The binder in this series, an antibody Fv, covers a patch of helices and loops on a bacterial ABM domain-containing protein. The patch centres on a helix and the loop that leads from it into a strand, and takes in part of a second helix and the loop beyond. Its surface mixes small, nonpolar side chains with aromatic rings and a few charges.

Target sequence: MISREWKCTLPRRHRDGFMEHLYATGVAETSALPGYRGYQILERELPGDVAEVTLVTYWGSLEDIKAFAGEDIGVAVLYPGDEVYELVPETVVRHYGVVGAAWPTGKE

Starting design: VH: EVTLKESGPALVKPTQTLTLTCTFSGFSNPYDVGSSGWIRQPPGKALEWLANIYISNQKFYNPSLKNRLTISKDTSKNQVVLTMTNMDPVDTATYYCARLANWAFDVWGQGTMVTVSS VL: DIQMTQSPSSLSASVGDRVTITCLASEDVYNSLAWYQQKPGKAPKLLIYAADKLQSGVPSRFSGSGSGTDYTLTISSLQPEDFATYYCQQGDALPFTFGGGTKVEIK

The predicted pose of the binder on its target:
Amino acid sequence: MISREWKCTLPRRHRDGFMEHLYATGVAETSALPGYRGYQILERELPGDVAEVTLVTYWGSLEDIKAFAGEDIGVAVLYPGDEVYELVPETVVRHYGVVGAAWPTGKE
Amino acid sequence: EVTLKESGPALVKPTQTLTLTCTFSGFSNPYDVGSSGWIRQPPGKALEWLANIYISNQKFYNPSLKNRLTISKDTSKNQVVLTMTNMDPVDTATYYCARLANWAFDVWGQGTMVTVSS
Amino acid sequence: DIQMTQSPSSLSASVGDRVTITCLASEDVYNSLAWYQQKPGKAPKLLIYAADKLQSGVPSRFSGSGSGTDYTLTISSLQPEDFATYYCQQGDALPFTFGGGTKVEIK
């Protein structure tokens, strides 16, 4: 299983609008693609009222990611309208082999 | 509520090119066209996937038909267009457009019957 | 191509019956499996996505289960409006493929 990690930063005041945008674009599209295995959205606050948002998507293989990202999978897939949120996106993305994972289960 | 409607000719002659248009309505967000695809169903037969177009504008075609199909979108008109060349009587089917979301085709058009005969 | 084999191809049942339809994939589809209902002259309607997730607005008597190659649609108490043809579809590999359908008829 492969993870694809994309990061951005934006002013905290735009966080809620951007989150709706992210669900409607990157999350919705990837979840409709062959080889998709799931996602996480991670967020932290940085100094100066800046939010950092990370979208991690999970895939069966690097080949499967090409359906989303094209032949050059290291290039970020960006959607129009970033300027509305003052988004600073990474344009190069990293991929990792998932060598182990476990989730704390909820109580019964 | 998002709705989809197919439009195009009901009758096509063999060797002609079919052009089908899917029009999305019931929303105001330009991304609500979303990812979409085309599926056909010959009378009394199973569904067959034809093509997908994604928000990123990536396009995928059924390999058995790949040289005959072209999918495109016009976001200013909320439309997705399928073109299929060199039509044959075996291509007679109901053609559906559908939205890709939530791991599946979650909203379908009513379908349009296309008959291919001389 | 991933082949999707549905069984049975048809069945007869009474209102109130529990109905089970199976879908066998020729290889693992990693829960990228959907179930559709189709009535004569109508477009398919999504019931279940991601193998076991109920689509919004679909009655809770419909449920999906399974993993790997073996998937099941269950109708816990068949209603008059449930007489239709049901299709499975895998979305893990291109081309996307559908099962041959299961026709559910009134007994």

Every structure and every verdict on binding here comes from computation, not from experiment. Residues are numbered sequentially along each chain, rather than by an antibody scheme, and those labelled heavy or light belong to the binder.

At the start, heavy Tyr31, Tyr54, Ile55, Ser56, Leu100 and Trp103 lie along the target's stretch from His21 to Tyr36, while heavy Phe60 meets target Ala67. Light Tyr30, Asp92, Leu94 and Phe96 cover the target's Pro34, Gly35 and Arg37. Each trial makes one mutation in the best design so far, called the reference, and is judged against it.

## Trial 1: Light Tyr30 to Asp

Changing light Tyr30 to Asp in CDR-L1 makes predicted binding weaker. The tyrosine lies against target Arg37, and the aspartate variant cannot be placed with confidence. An acid beside an arginine sounds attractive, but the broad ring may offer that side chain a resting surface that a short carboxylate cannot. The tyrosine stays.

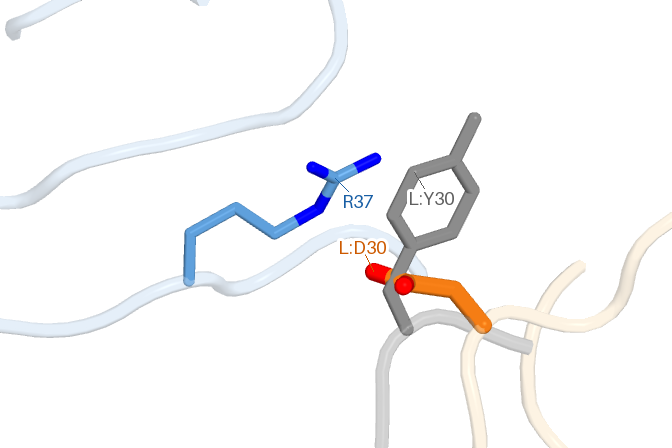
Light Tyr30 to Asp beside target Arg37, with the old side chain in gray, the new one in orange and the target's residues in blue. Throughout, dashed lines are the polar contacts of just the one model drawn; some don't hold up in repeat predictions, and the text doesn't count them.

## Trial 2: Heavy Tyr54 to Arg

Heavy Tyr54 to Arg, in CDR-H2, is a predicted loss. The tyrosine nestles against target Glu29, Ala32 and Leu33 and hydrogen bonds to the backbone of Ala32. Arginine could in principle pair with Glu29, but no reliable arrangement emerges for it. A flexible, charged chain is probably a poor substitute for the ring's fit, and the reference is unchanged.

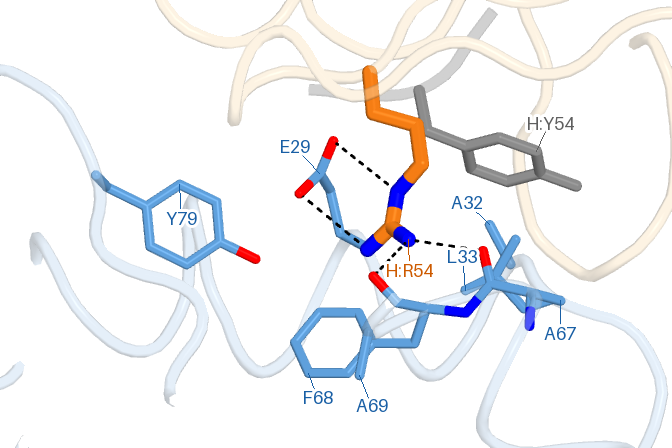
Heavy Tyr54 to Arg among target residues including Glu29, Ala32 and Leu33.

## Trial 3: Heavy Gln58 to Arg

Heavy Gln58 to Arg, further along CDR-H2, comes out far ahead in the prediction. The glutamine only brushes the target from Ala67 to Gly70. The arginine is also a loose neighbour of Ala67, Phe68 and Gly70, but it now grazes target Glu29, while heavy Ile55 loses its backbone hydrogen bond to that glutamate.

Such faint contacts do not explain so large a change, though a positive charge near Glu29 may contribute. This variant becomes the reference.

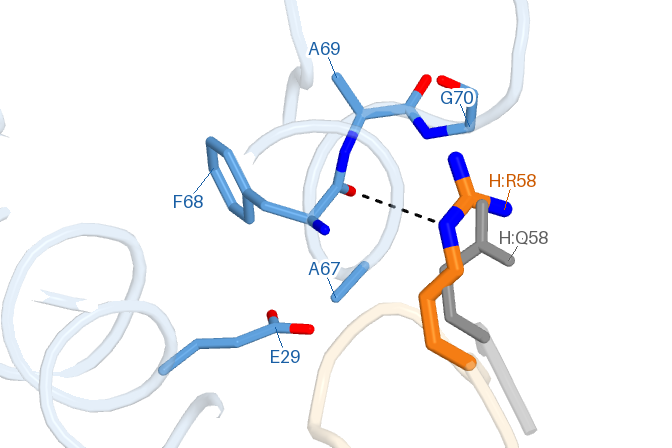
Heavy Gln58 to Arg with target Glu29 and the stretch from Ala67 to Gly70.

## Trial 4: Light Gly91 to Arg

With light Gly91 to Arg in CDR-L3, predicted binding is about the same. The glycine scarcely reaches target Leu33 and Pro34, whereas arginine presses against target Ala32 and hydrogen bonds to its backbone. Meanwhile, heavy Trp103 loses a backbone hydrogen bond with target Ser31, and light Leu94 stops packing against Pro34. The new and lost contacts may simply cancel, and the glycine is kept.

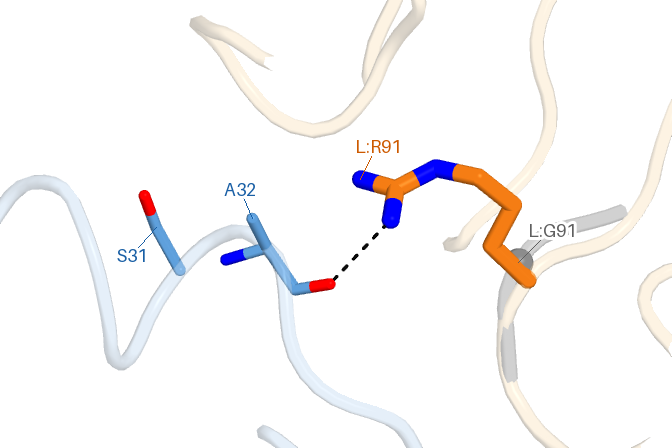
Light Gly91 to Arg near target Ser31 and Ala32.

## Trial 5: Heavy Trp103 to Gly

In CDR-H3, heavy Trp103 to Gly brings a large predicted gain. The tryptophan leans on target Tyr36, and its backbone hydrogen bonds to that of target Ser31. Glycine keeps the bond and gives up the packing, and heavy Ile55 also loses a contact with target Thr25.

The contacts alone would suggest a setback. One reading is that the bulky ring crowds this spot, or that glycine lets the loop settle with less strain. Heavy Gly103 joins Arg58 in the reference.

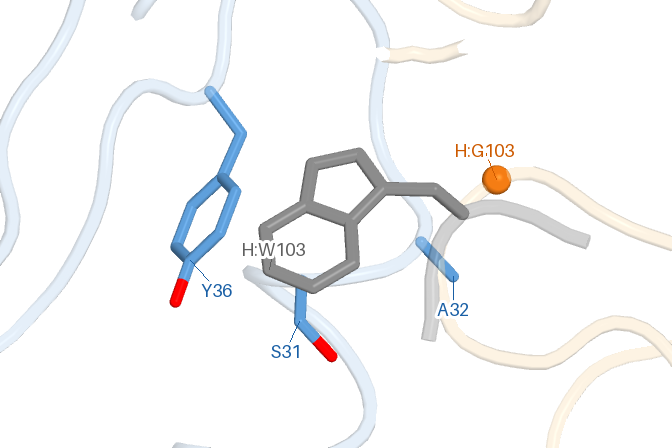
Heavy Trp103 to Gly alongside target Ser31, Ala32 and Tyr36.

## Trial 6: Heavy Ile55 to Thr

Heavy Ile55 to Thr, in CDR-H2, is expected to hurt. Both side chains sit against target Glu29 and Tyr79, so the partners do not change. Threonine branches like isoleucine but is smaller and more polar, and it likely makes a poorer cover for the tyrosine ring and the glutamate's carbon chain. Isoleucine remains.

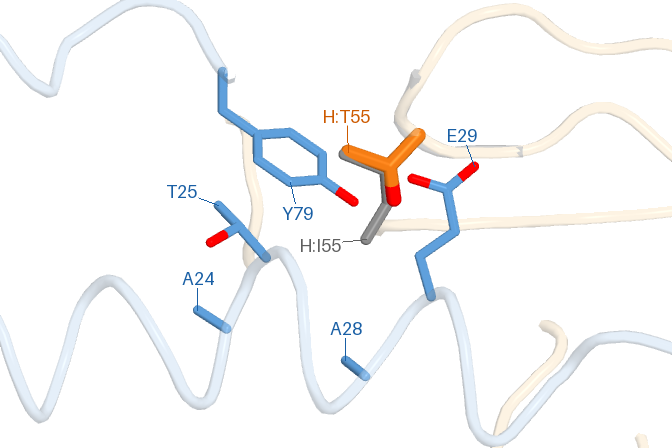
Heavy Ile55 to Thr with nearby target residues, including Thr25, Glu29 and Tyr79.

## Trial 7: Heavy Arg58 to Thr

Predicted binding is weaker after the mutation of heavy Arg58 to Thr. In the current reference, the arginine hydrogen bonds to the backbone of target Phe68 and Ala69, while threonine only rests against Phe68. The neighbours adjust too: heavy Phe60 picks up target Leu33, and heavy Ile55 regains target Thr25 and trades its packing on target Glu29 for a backbone hydrogen bond.

These additions apparently do not make up for a long hydrogen bond donor that can reach the target's main chain. Arginine keeps its place.

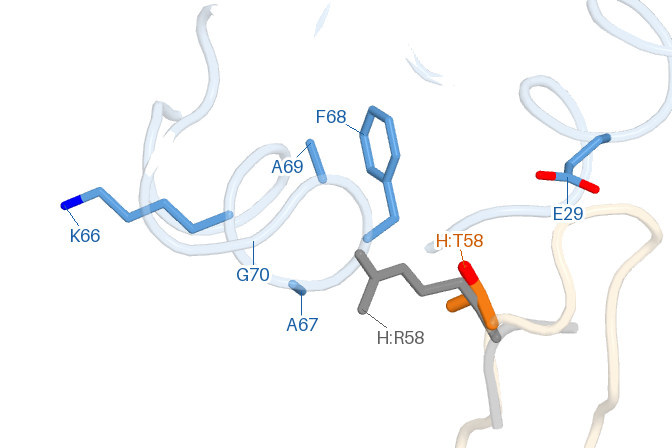
Heavy Arg58 to Thr beside target Glu29 and the stretch from Lys66 to Gly70.

## Trial 8: Light Ala93 to Ser

Light Ala93 to Ser, in CDR-L3, leaves the prediction essentially level. Either residue just skims target Pro34, and the added hydroxyl finds no hydrogen bond partner on the target. The mutation is not carried forward.

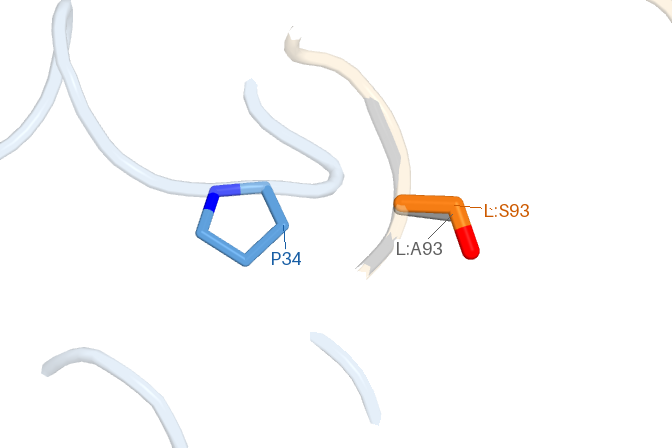
Light Ala93 to Ser next to target Pro34.

## Trial 9: Heavy Tyr54 to Arg

Heavy Tyr54 to Arg, now made alongside heavy Arg58 and Gly103, comes out far behind in the prediction. The tyrosine still packs against target Glu29, Ala32 and Leu33 and bonds to the Ala32 backbone, and again the arginine's placement is uncertain. The changes elsewhere do not seem to have made this ring dispensable, so it stays.

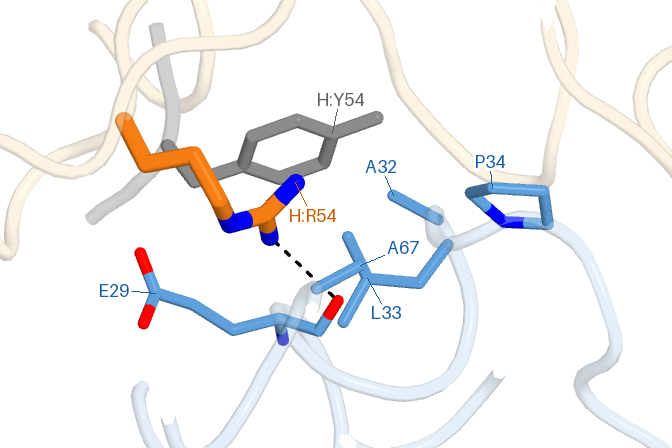
Heavy Tyr54 to Arg with target Glu29, Ala32, Leu33, Pro34 and Ala67.

## Trial 10: Heavy Asn102 to His

Mutating heavy Asn102 to His in CDR-H3 makes little difference to predicted binding. Both residues have only glancing contact with target Ser31 and Ala32. Heavy Arg58 moves a hydrogen bond from the backbone of target Ala69 to that of Lys66, which looks like an even exchange. The reference retains asparagine.

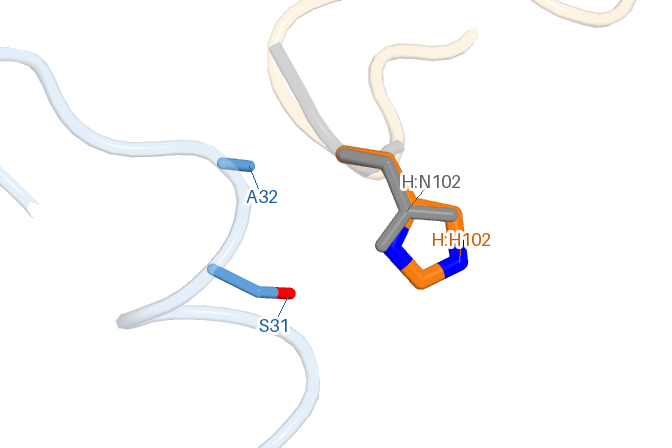
Heavy Asn102 to His near target Ser31 and Ala32.

## Trial 11: Heavy Pro30 to Ser

Heavy Pro30 to Ser, in CDR-H1, is about neutral in the prediction. Neither residue touches the target consistently, although heavy Arg58 gains packing against target Phe68 in the variant. Proline's stiffness appears to matter little here, and the reference stands.

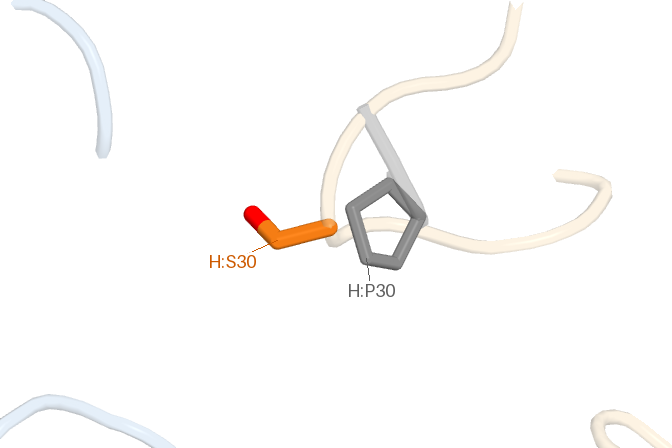
Heavy Pro30 to Ser, with no target residue close enough to be drawn.

## Trial 12: Heavy Gly103 to Phe

A large predicted loss follows from heavy Gly103 to Phe. The new ring packs against target Ser31 and Tyr36, but glycine's backbone hydrogen bond with Ser31 disappears.

That bond is unlikely to be the whole story, since tryptophan makes it in trial 5 and still trails glycine by a wide margin. Crowding or loop strain from a large ring would fit both results. Glycine is kept.

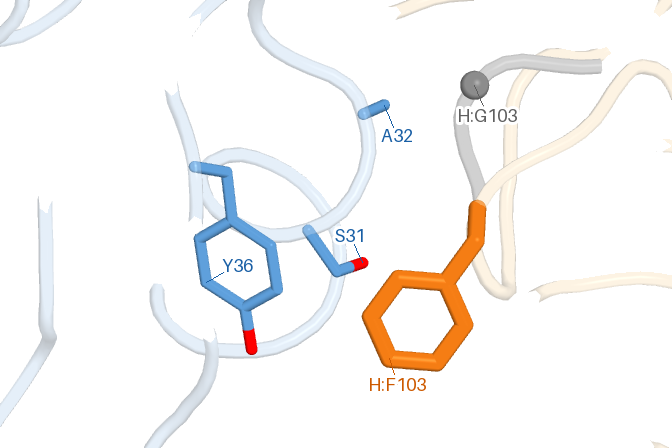
Heavy Gly103 to Phe alongside target Ser31, Ala32 and Tyr36.

## Trial 13: Heavy Leu100 to Trp

Heavy Leu100 to Trp, also in CDR-H3, makes predicted binding much weaker. Tryptophan preserves leucine's contact with target Ala32 and adds a hydrogen bond to its backbone. Heavy Ile55 gains a backbone bond to target Glu29, and heavy Arg58 switches a bond from target Ala69 to Lys66.

Nothing in these contacts accounts for the drop. The larger ring may be hard to accommodate where leucine already fits, and leucine stays.

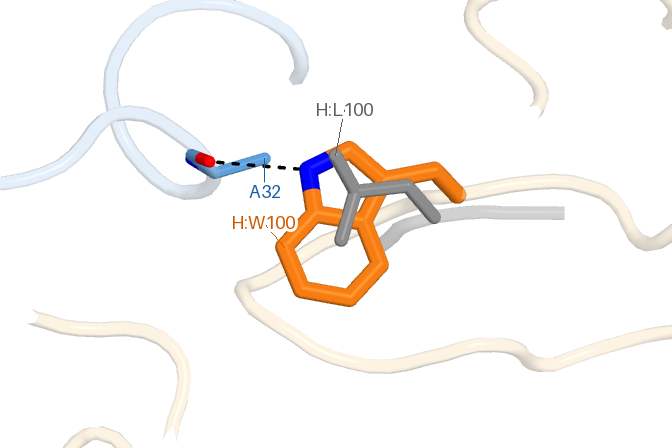
Heavy Leu100 to Trp beside target Ala32.

## Trial 14: Light Ala93 to Gly

The prediction hardly moves for light Ala93 to Gly. Contact with target Pro34 remains marginal, while neighbouring light Asp92 gains a hydrogen bond to the backbone of target Gly35. With alanine, serine and glycine faring alike, this side chain seems to contribute little. The reference keeps alanine.

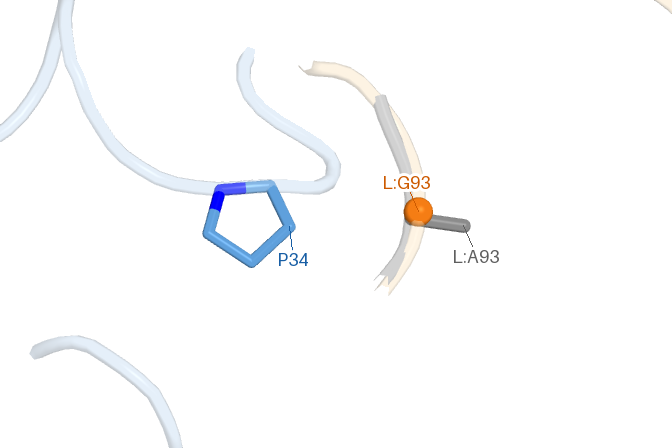
Light Ala93 to Gly next to target Pro34.

## Trial 15: Heavy Tyr31 to Phe

Heavy Tyr31 to Phe, in CDR-H1, comes out behind in the prediction. The ring still lies against target His21 and Thr25, but without the hydroxyl it cannot hydrogen bond to the backbone of target Pro80. Because so little else changes, that bond is the likely reason for the difference. Tyrosine is retained.

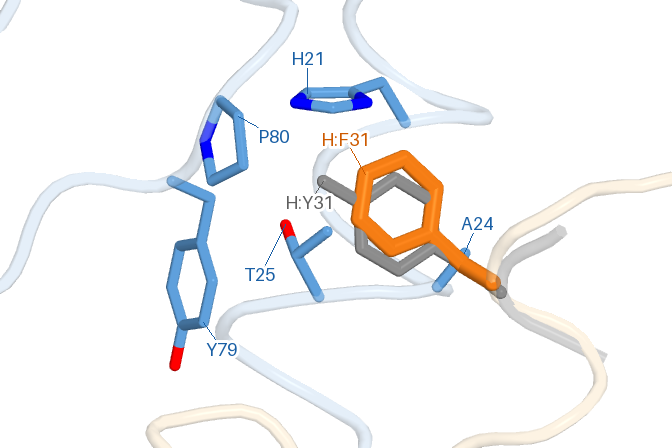
Heavy Tyr31 to Phe among target residues including His21, Thr25 and Pro80.

## Trial 16: Light Leu94 to Trp

Light Leu94 to Trp, in CDR-L3, is expected to help. Both side chains cover target Pro34, but tryptophan offers a broad aromatic face, often a good partner for a proline ring. Light Phe96 also comes to rest against Pro34, and light Asp92 adds a hydrogen bond to the backbone of target Gly35, while heavy Arg58 loses its bond to target Ala69. A snugger fit around the proline's loop plausibly outweighs that loss, and the variant becomes the reference.

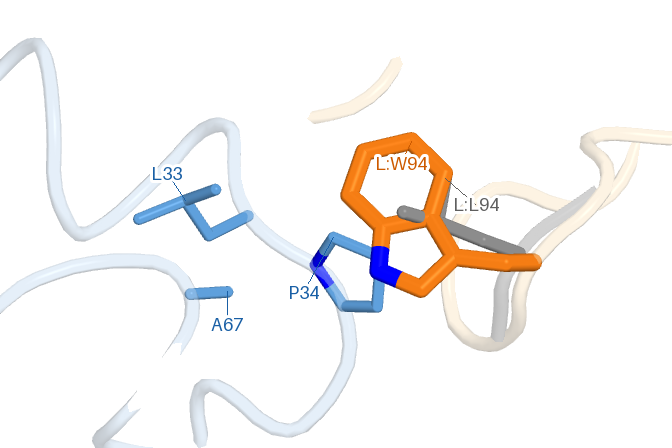
Light Leu94 to Trp with target Leu33, Pro34 and Ala67.

## The final design

The best design of the series combines heavy Gln58 to Arg, heavy Trp103 to Gly and light Leu94 to Trp. Its predicted binding is far stronger than that of the start, and its interface is modelled with confidence.

Final design: VH: EVTLKESGPALVKPTQTLTLTCTFSGFSNPYDVGSSGWIRQPPGKALEWLANIYISNRKFYNPSLKNRLTISKDTSKNQVVLTMTNMDPVDTATYYCARLANGAFDVWGQGTMVTVSS VL: DIQMTQSPSSLSASVGDRVTITCLASEDVYNSLAWYQQKPGKAPKLLIYAADKLQSGVPSRFSGSGSGTDYTLTISSLQPEDFATYYCQQGDAWPFTFGGGTKVEIK

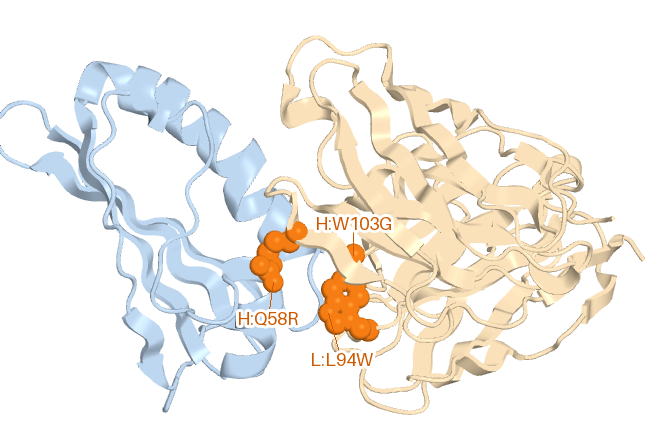
The whole final complex, with the target in pale blue, the binder in pale orange and the side chains that differ from the start as orange spheres.

## What this target wants

Along the target's central helix, the predictions favor tyrosines that both pack and hydrogen bond to the backbone. Heavy Tyr31 covers target His21 and Thr25 while bonding to Pro80, and heavy Tyr54 covers target Glu29, Ala32 and Leu33 while bonding to Ala32. Nonpolar side chains of moderate size suit heavy positions 55 and 100. Heavy Ser56 bonds to target Glu29 and heavy Phe60 meets target Ala67, though neither is tested by mutation.

Near target Lys66 to Phe68, the favored residue is arginine at heavy position 58, a long donor whose backbone partners vary between models. On the light chain, the predictions favor aromatic rings, with Trp94 and the untested Phe96 on target Pro34, and light Tyr30 on target Arg37. Light Asp92, also untested, forms a salt bridge with that arginine.

The changes tried at heavy positions 30 and 102 and light positions 91 and 93 make little predicted difference. The ones to avoid are a charge in place of the ring at heavy Tyr54 or light Tyr30, loss of the heavy Tyr31 hydroxyl, and threonine at heavy position 55 or 58. Large rings at heavy positions 100 and 103 are especially costly: the predictions favor leucine and glycine there, even when a bigger side chain makes new contacts with the target.